Engineer: The target is UPF0125 protein CBR65_16870, from Gammaproteobacteria.

Target sequence: MADFDLITVEVAYALPHQQKIIELLVEPGTTALQAVERSGIVKIFPEIEITSARMGIFGQALGTKGLNPPDTYELHPGDRVEIYRPLKSDPKEARRKRAEKTKEADTGD

Starting nanobody, numbered sequentially along the chain: QVQLVETGGGLVQPGGSLRLSCTASGFTIAGNLITWYRQAPGKQRELVAVIYSDGTRTNYTDSVRGRFTISRDNTKNMVYLQMNSLKPEDTAVYYCNVNGPGSWGQGTQVTVSS

Structure prediction before any mutation:
Amino acid sequence: MADFDLITVEVAYALPHQQKIIELLVEPGTTALQAVERSGIVKIFPEIEITSARMGIFGQALGTKGLNPPDTYELHPGDRVEIYRPLKSDPKEARRKRAEKTKEADTGD
Amino acid sequence: QVQLVETGGGLVQPGGSLRLSCTASGFTIAGNLITWYRQAPGKQRELVAVIYSDGTRTNYTDSVRGRFTISRDNTKNMVYLQMNSLKPEDTAVYYCNVNGPGSWGQGTQVTVSS
């Protein structure tokens, strides 16, 4: 693999009761989005909206905290692109909604 | 279904030539990395040639460099391996693959007999 200037990466999509992991060979400079496209995982899980899907690597969401978004984040050997399920609510938003409900209940008394 | 079918193998004398074909169905080869591997009896499968996802860059293992040429025809959705100056050590089953290791086709046998 090193002699061919290729790296091994993975694309993963996890559901509550199952996980799909697809291994790829890609050239350096391949982006996370390109790997997702080439993996075919969207054909397996059509609910993934590839242009807007949230993705992470090693538990860090791409496009946040100084990390490039999926269409410009260049993969490193051994990276696993983790495709997040579409958000029903993110953890911070769920906490805010619960806090808002608590405030409403307190004030509505 | 993604499928790759290898053809063009055969029996050839040392110094001869063969052209292998890889026909893709269920996906378009444009934008994908396509590789040729080979596996000789009792040996591990080895990567011998690659055409990168941009469709223009290629690379080869040292033992075939200058003798083998990988190319592709996007309109026919096919990839080729032109093998010249064949040697007995090139005897193997040849496989094409898309985007790295996954499921393998049946391959095509190349036999170079002295």

Analyst: Every structure and outcome here comes from a prediction model, with nothing measured in a lab.

Engineer: The first trial is D54F+N99M+G100M. Binder D54 grazes target E27, and G100 grazes L25. Binder N99 hydrogen-bonds backbone to backbone with target L25, and both touches R38 and bonds to its backbone. What happens?

Analyst: It ranks far worse, with no reliable placement on the target. Methionine lacks asparagine's hydrogen-bonding amide, which may matter, but any of the mutations could be responsible.

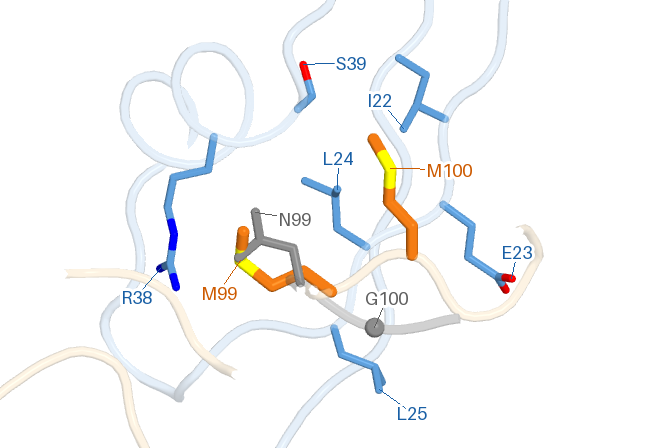
N99M and G100M near target L25 and R38, with old side chains gray, new ones orange and target residues blue. The close-ups each come from a single predicted structure, whose polar contacts are dashed; some don't hold up in repeat predictions, and the text doesn't count them.

Engineer: What about S53Q alone? In CDR2, S53 hydrogen-bonds to target E27 through both backbone and side chain.

Analyst: It is predicted to weaken binding sharply, and the pose becomes uncertain. Glutamine can also donate hydrogen bonds, but perhaps reaches too far to reproduce serine's.

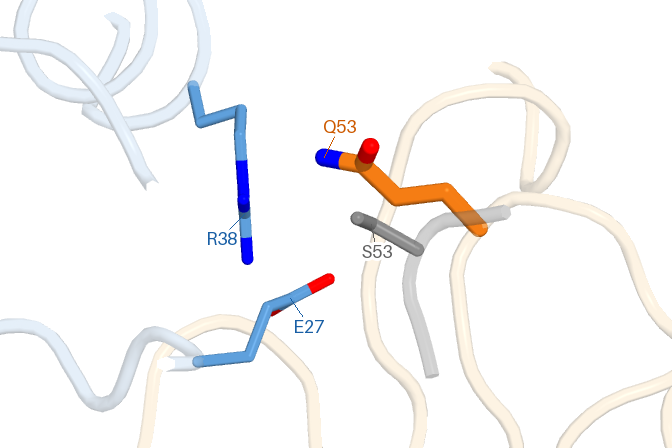
S53Q beside target E27 and R38.

Engineer: And N32S+N59F+G100M? Binder N32 brushes target R38, and G100 brushes L25. N59 bonds to target D3's backbone and rests against F4.

Analyst: That comes out far behind in the prediction, without a dependable pose. Phenylalanine cannot make N59's side-chain hydrogen bond, one possible cost.

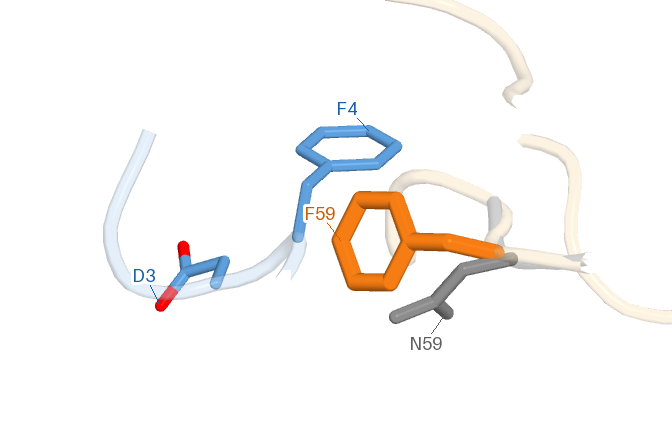
N59F beside target D3 and F4.

Engineer: How does S53I+G55P+P101L fare? S53 has those bonds to target E27, G55 has no steady contact, and P101 in CDR3 lies against target L25.

Analyst: It ranks better and becomes the template, the design that later mutations build on. I53 keeps the backbone bond to E27 and leans on target R38, while L101 meets target S39. Binder V50 gains contact with L6, and binder R57 forms a salt bridge with E27. Extra packing and charge pairing plausibly outweigh the lost serine bond, though no single mutation can take credit.

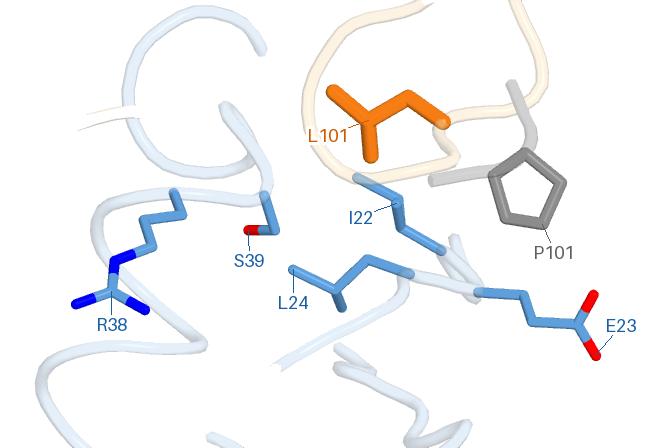
P101L near target L24, R38 and S39.

Engineer: Next is L33F+N59I+L101Y. Binder L33 touches target L6, N59 holds D3 and F4, and L101 touches S39.

Analyst: A large predicted loss, with no convincing complex. The aromatic rings may crowd their sites, and isoleucine has no polar group for D3's backbone.

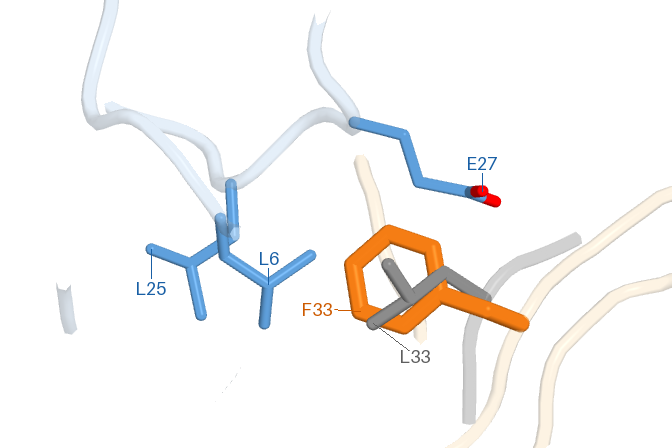
L33F near target L6, L25 and E27.

Engineer: What does V50L do? V50 sits against target F4 and L6.

Analyst: It is far inferior by the score and cannot be placed reliably. Both side chains are hydrophobic, so the likely problem is shape, with leucine too long for this space.

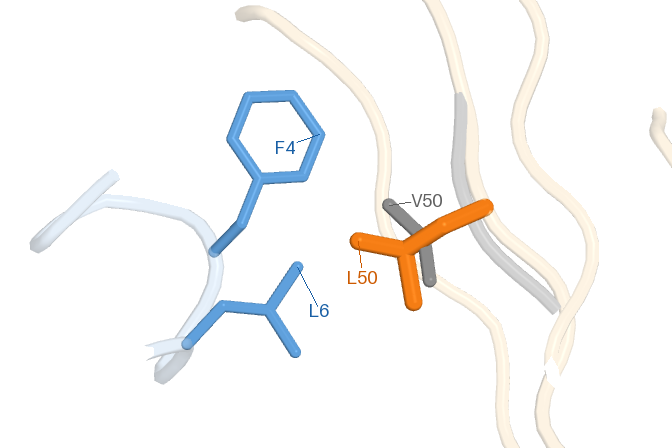
V50L beside target F4 and L6.

Engineer: And G26A in CDR1, where the glycine only skims target K43?

Analyst: It comes out ahead in the prediction and is carried forward. A26 makes no steady target contact, but binder L33 now also reaches target L25. Alanine restricts the backbone more than glycine, so it may help by settling the loop.

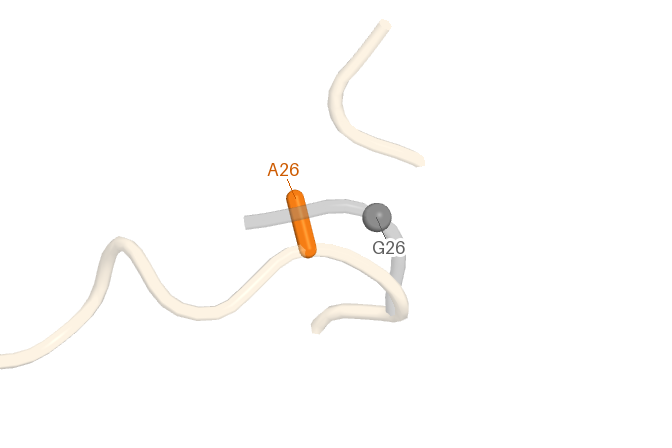
G26A, with no target residue close enough to draw.

Engineer: Take N32Q+I53H+G100Y. N32 grazes target R38, I53's backbone bonds to E27, and G100 lightly touches E23, L24 and L25.

Analyst: It ranks far below the template. Q32 has no steady contact, H53 adds a bond to E27 and packs against it and R38, and Y100 meets S39. However, binder L33 leaves L25, R57 loses its salt bridge, and N99 trades its backbone pairing with L25 for another hydrogen bond to that backbone. The new contacts seem to come at the expense of more useful ones.

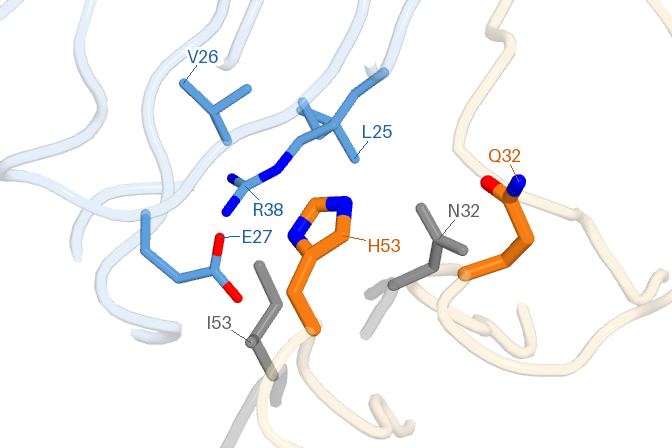
I53H and N32Q near target L25, E27 and R38.

Engineer: What about N32E alone, at the residue that brushes target R38?

Analyst: It is predicted to weaken binding greatly. E32 still only brushes R38, forming no salt bridge despite the opposite charges, and binder I53 gains contact with E27. These contacts don't explain the drop.

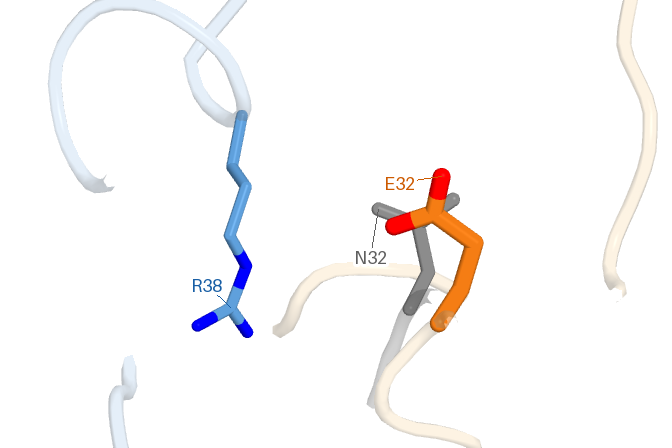
N32E beside target R38.

Engineer: Now Y52L+I53E+L101V. Binder Y52 bonds to target F4's backbone and lies against L6 and E27. I53's backbone holds E27, and L101 touches S39.

Analyst: It falls far behind in the prediction, with no trustworthy pose. Leucine lacks tyrosine's hydroxyl and ring, and E53 would put a negative charge beside E27. Either could hurt.

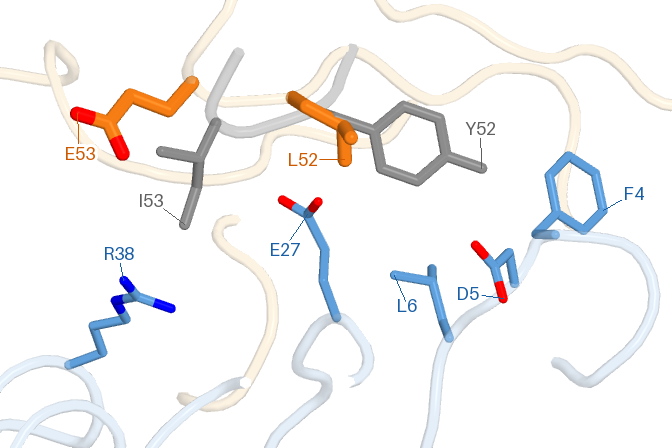
Y52L and I53E near target F4, L6, E27 and R38.

Engineer: And N32Q+R57K+L101P? N32 skims target R38, R57 here forms salt bridges with D5 and E27, and L101 meets S39.

Analyst: Far inferior by the score, and the binding position is unresolved. Lysine keeps the charge but may bridge the acids less well than arginine's broad tip. Its effect isn't isolated.

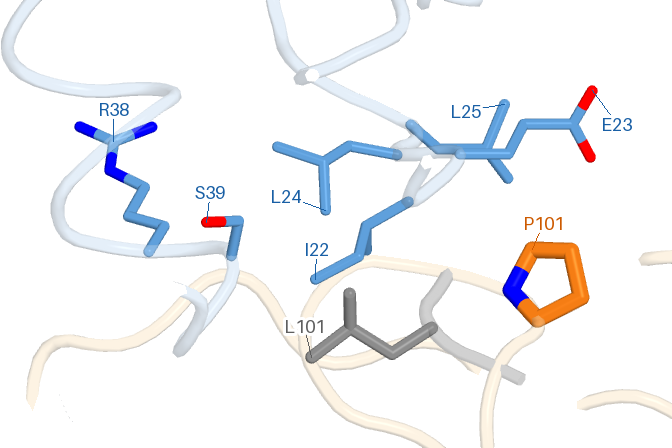
L101P near target E23, L25 and S39.

Engineer: How about I34T+I53S+L101P? Binder I34 has no steady contact, I53's backbone bonds to target E27, and L101 rests on S39.

Analyst: The predicted loss is large. S53 regains its side-chain bond to E27, P101 touches target E23, and binder L33 loses L25. T34 makes no steady contact, but a polar residue there might unsettle the nanobody's core. Restoring the serine bond evidently isn't enough in this combination.

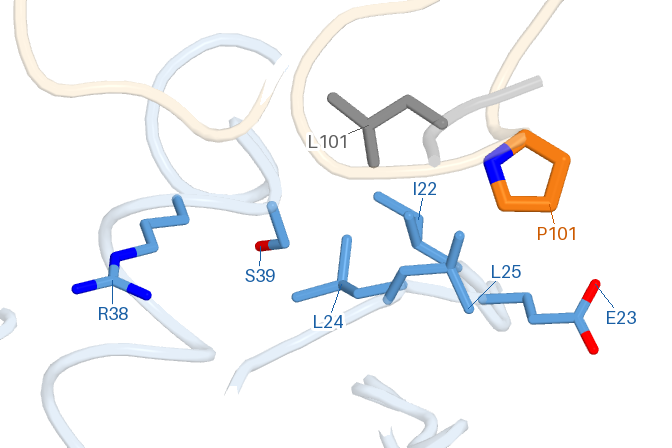
L101P beside target E23, L24 and S39.

Engineer: Then L33F+Y52L+I53Y. L33 touches target L6 and L25, Y52 engages F4, L6 and E27, and I53 bonds to E27.

Analyst: It ranks much worse and yields no credible pose. Moving aromatic bulk from position 52 to positions 33 and 53 may spoil the fit around L6 and E27.

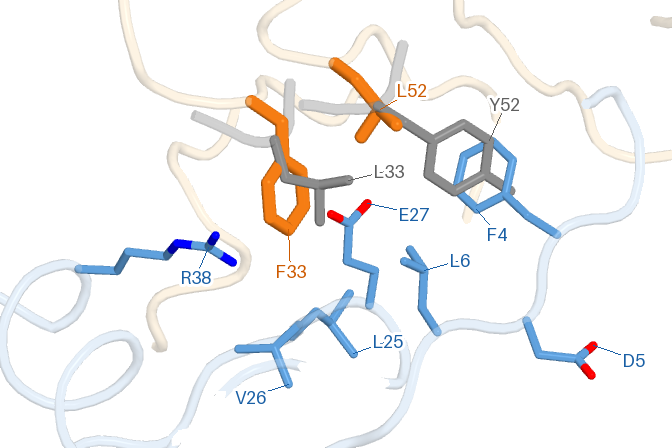
L33F and Y52L near target F4, L6, L25 and E27.

Engineer: What of N32D+V50I+N99Q? N32 grazes target R38, V50 contacts F4 and L6, and N99 bonds to the backbones of L25 and R38.

Analyst: Conservative as they look, together they are predicted to weaken binding severely, leaving the pose uncertain. An extra carbon at 50 or 99 could upset a close fit, and N32D adds a charge, as N32E does.

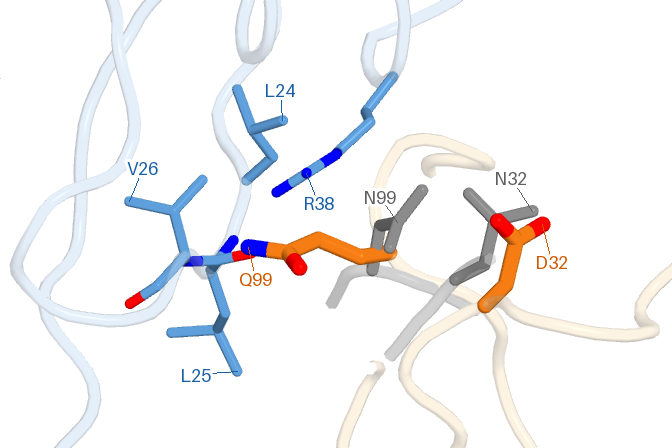
N99Q and N32D near target L25 and R38.

Engineer: And G31R+N59Y+N99W? Binder G31 skims target R38, N59 holds D3 and F4, and N99 holds L25 and R38.

Analyst: This lands far behind in the prediction, with no settled arrangement. Large rings replace compact asparagines that bond to target backbone, and R31 might repel R38.

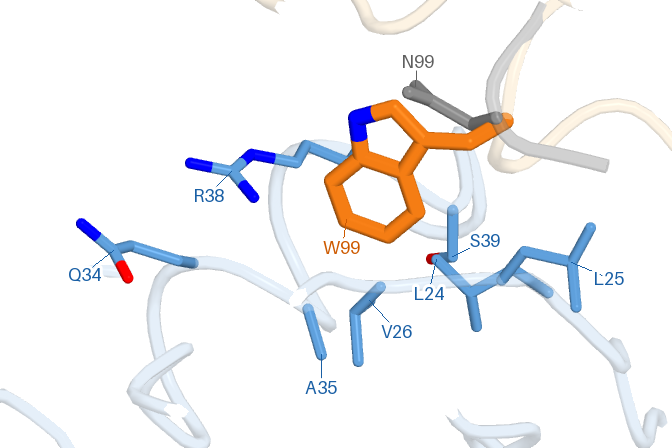
N99W near target L25, A35 and R38.

Engineer: Consider L33V+Y52F+L101N. L33 lies against target L6 and L25, Y52 bonds to F4's backbone and touches L6 and E27, and L101 meets S39.

Analyst: A heavy predicted loss, with no dependable placement. Valine shortens the reach, phenylalanine drops the hydroxyl, and asparagine makes position 101 polar. Each could contribute.

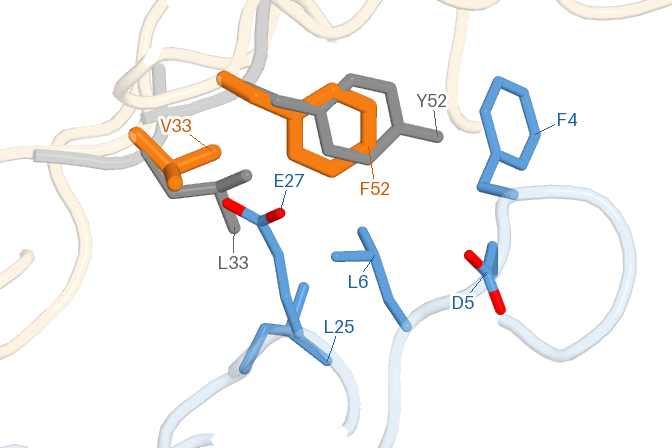
Y52F and L33V near target F4, L6 and L25.

Engineer: What happens with F27I+T56D+S103Y? None of these binder residues, one in each CDR, has a steady target contact.

Analyst: The variant is superior by the score and becomes the template. I27 and D56 still make no steady contact, Y103 just brushes target I44, and binder I53 now packs against E27. So little changes that the benefit may be indirect, through loop shape, and its source is unclear.

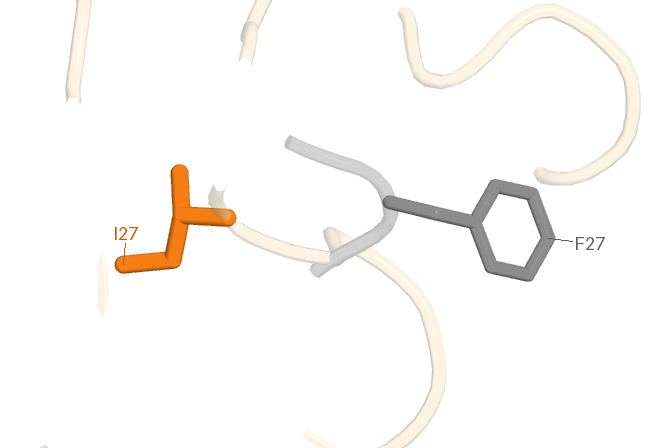
F27I, with no target residue near enough to show.

Engineer: And R57H, where the arginine forms a salt bridge with target E27?

Analyst: It ranks far worse, and no reliable pose remains. Histidine is shorter and mostly uncharged, so it probably cannot keep that bridge.

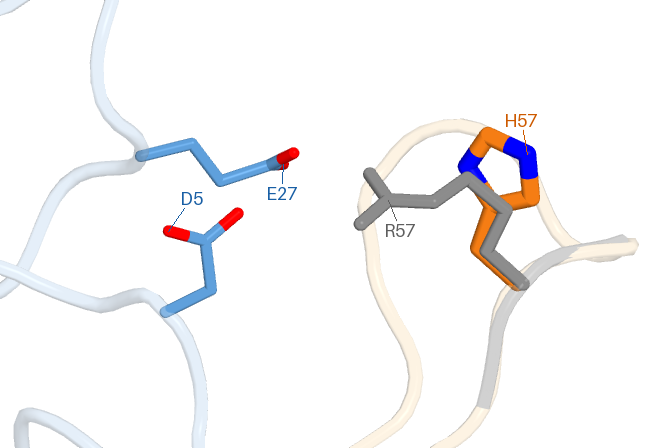
R57H near target D5 and E27.

Engineer: Which design is best overall?

Analyst: The one carrying G26A+F27I+S53I+G55P+T56D+P101L+S103Y, which ranks far better than the start and has a confidently predicted interface.

Its sequence: QVQLVETGGGLVQPGGSLRLSCTASAITIAGNLITWYRQAPGKQRELVAVIYIDPDRTNYTDSVRGRFTISRDNTKNMVYLQMNSLKPEDTAVYYCNVNGLGYWGQGTQVTVSS

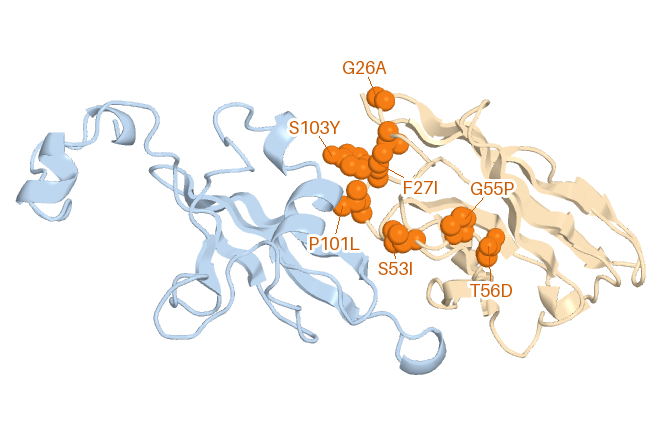
The final complex, with the target pale blue, the binder pale orange and changed side chains as orange spheres.

Engineer: So what does this target want from a binder?

Analyst: The predictions favor closely fitted hydrophobic contact around target M1, F4, L6 and L25, supplied by binder L33, V50, Y52 and the framework's L47 and T61. They also favor hydrogen bonds to exposed target backbone: Y52 to F4, N59 to D3, and N99 to L25 and R38. Target E27 is served by arginine at 57 and the backbone at 53. Isoleucine at 53 and leucine at 101 add packing against R38 and S39, though they arrive together with G55P.

The clearest things to avoid are V50L, S53Q, N32E and R57H, each a large predicted loss on its own. Replacing L33, Y52, N59 or N99 also fares badly, but only combinations test those positions. The predicted gains keep these anchors, and mostly alter loop residues with little or no target contact.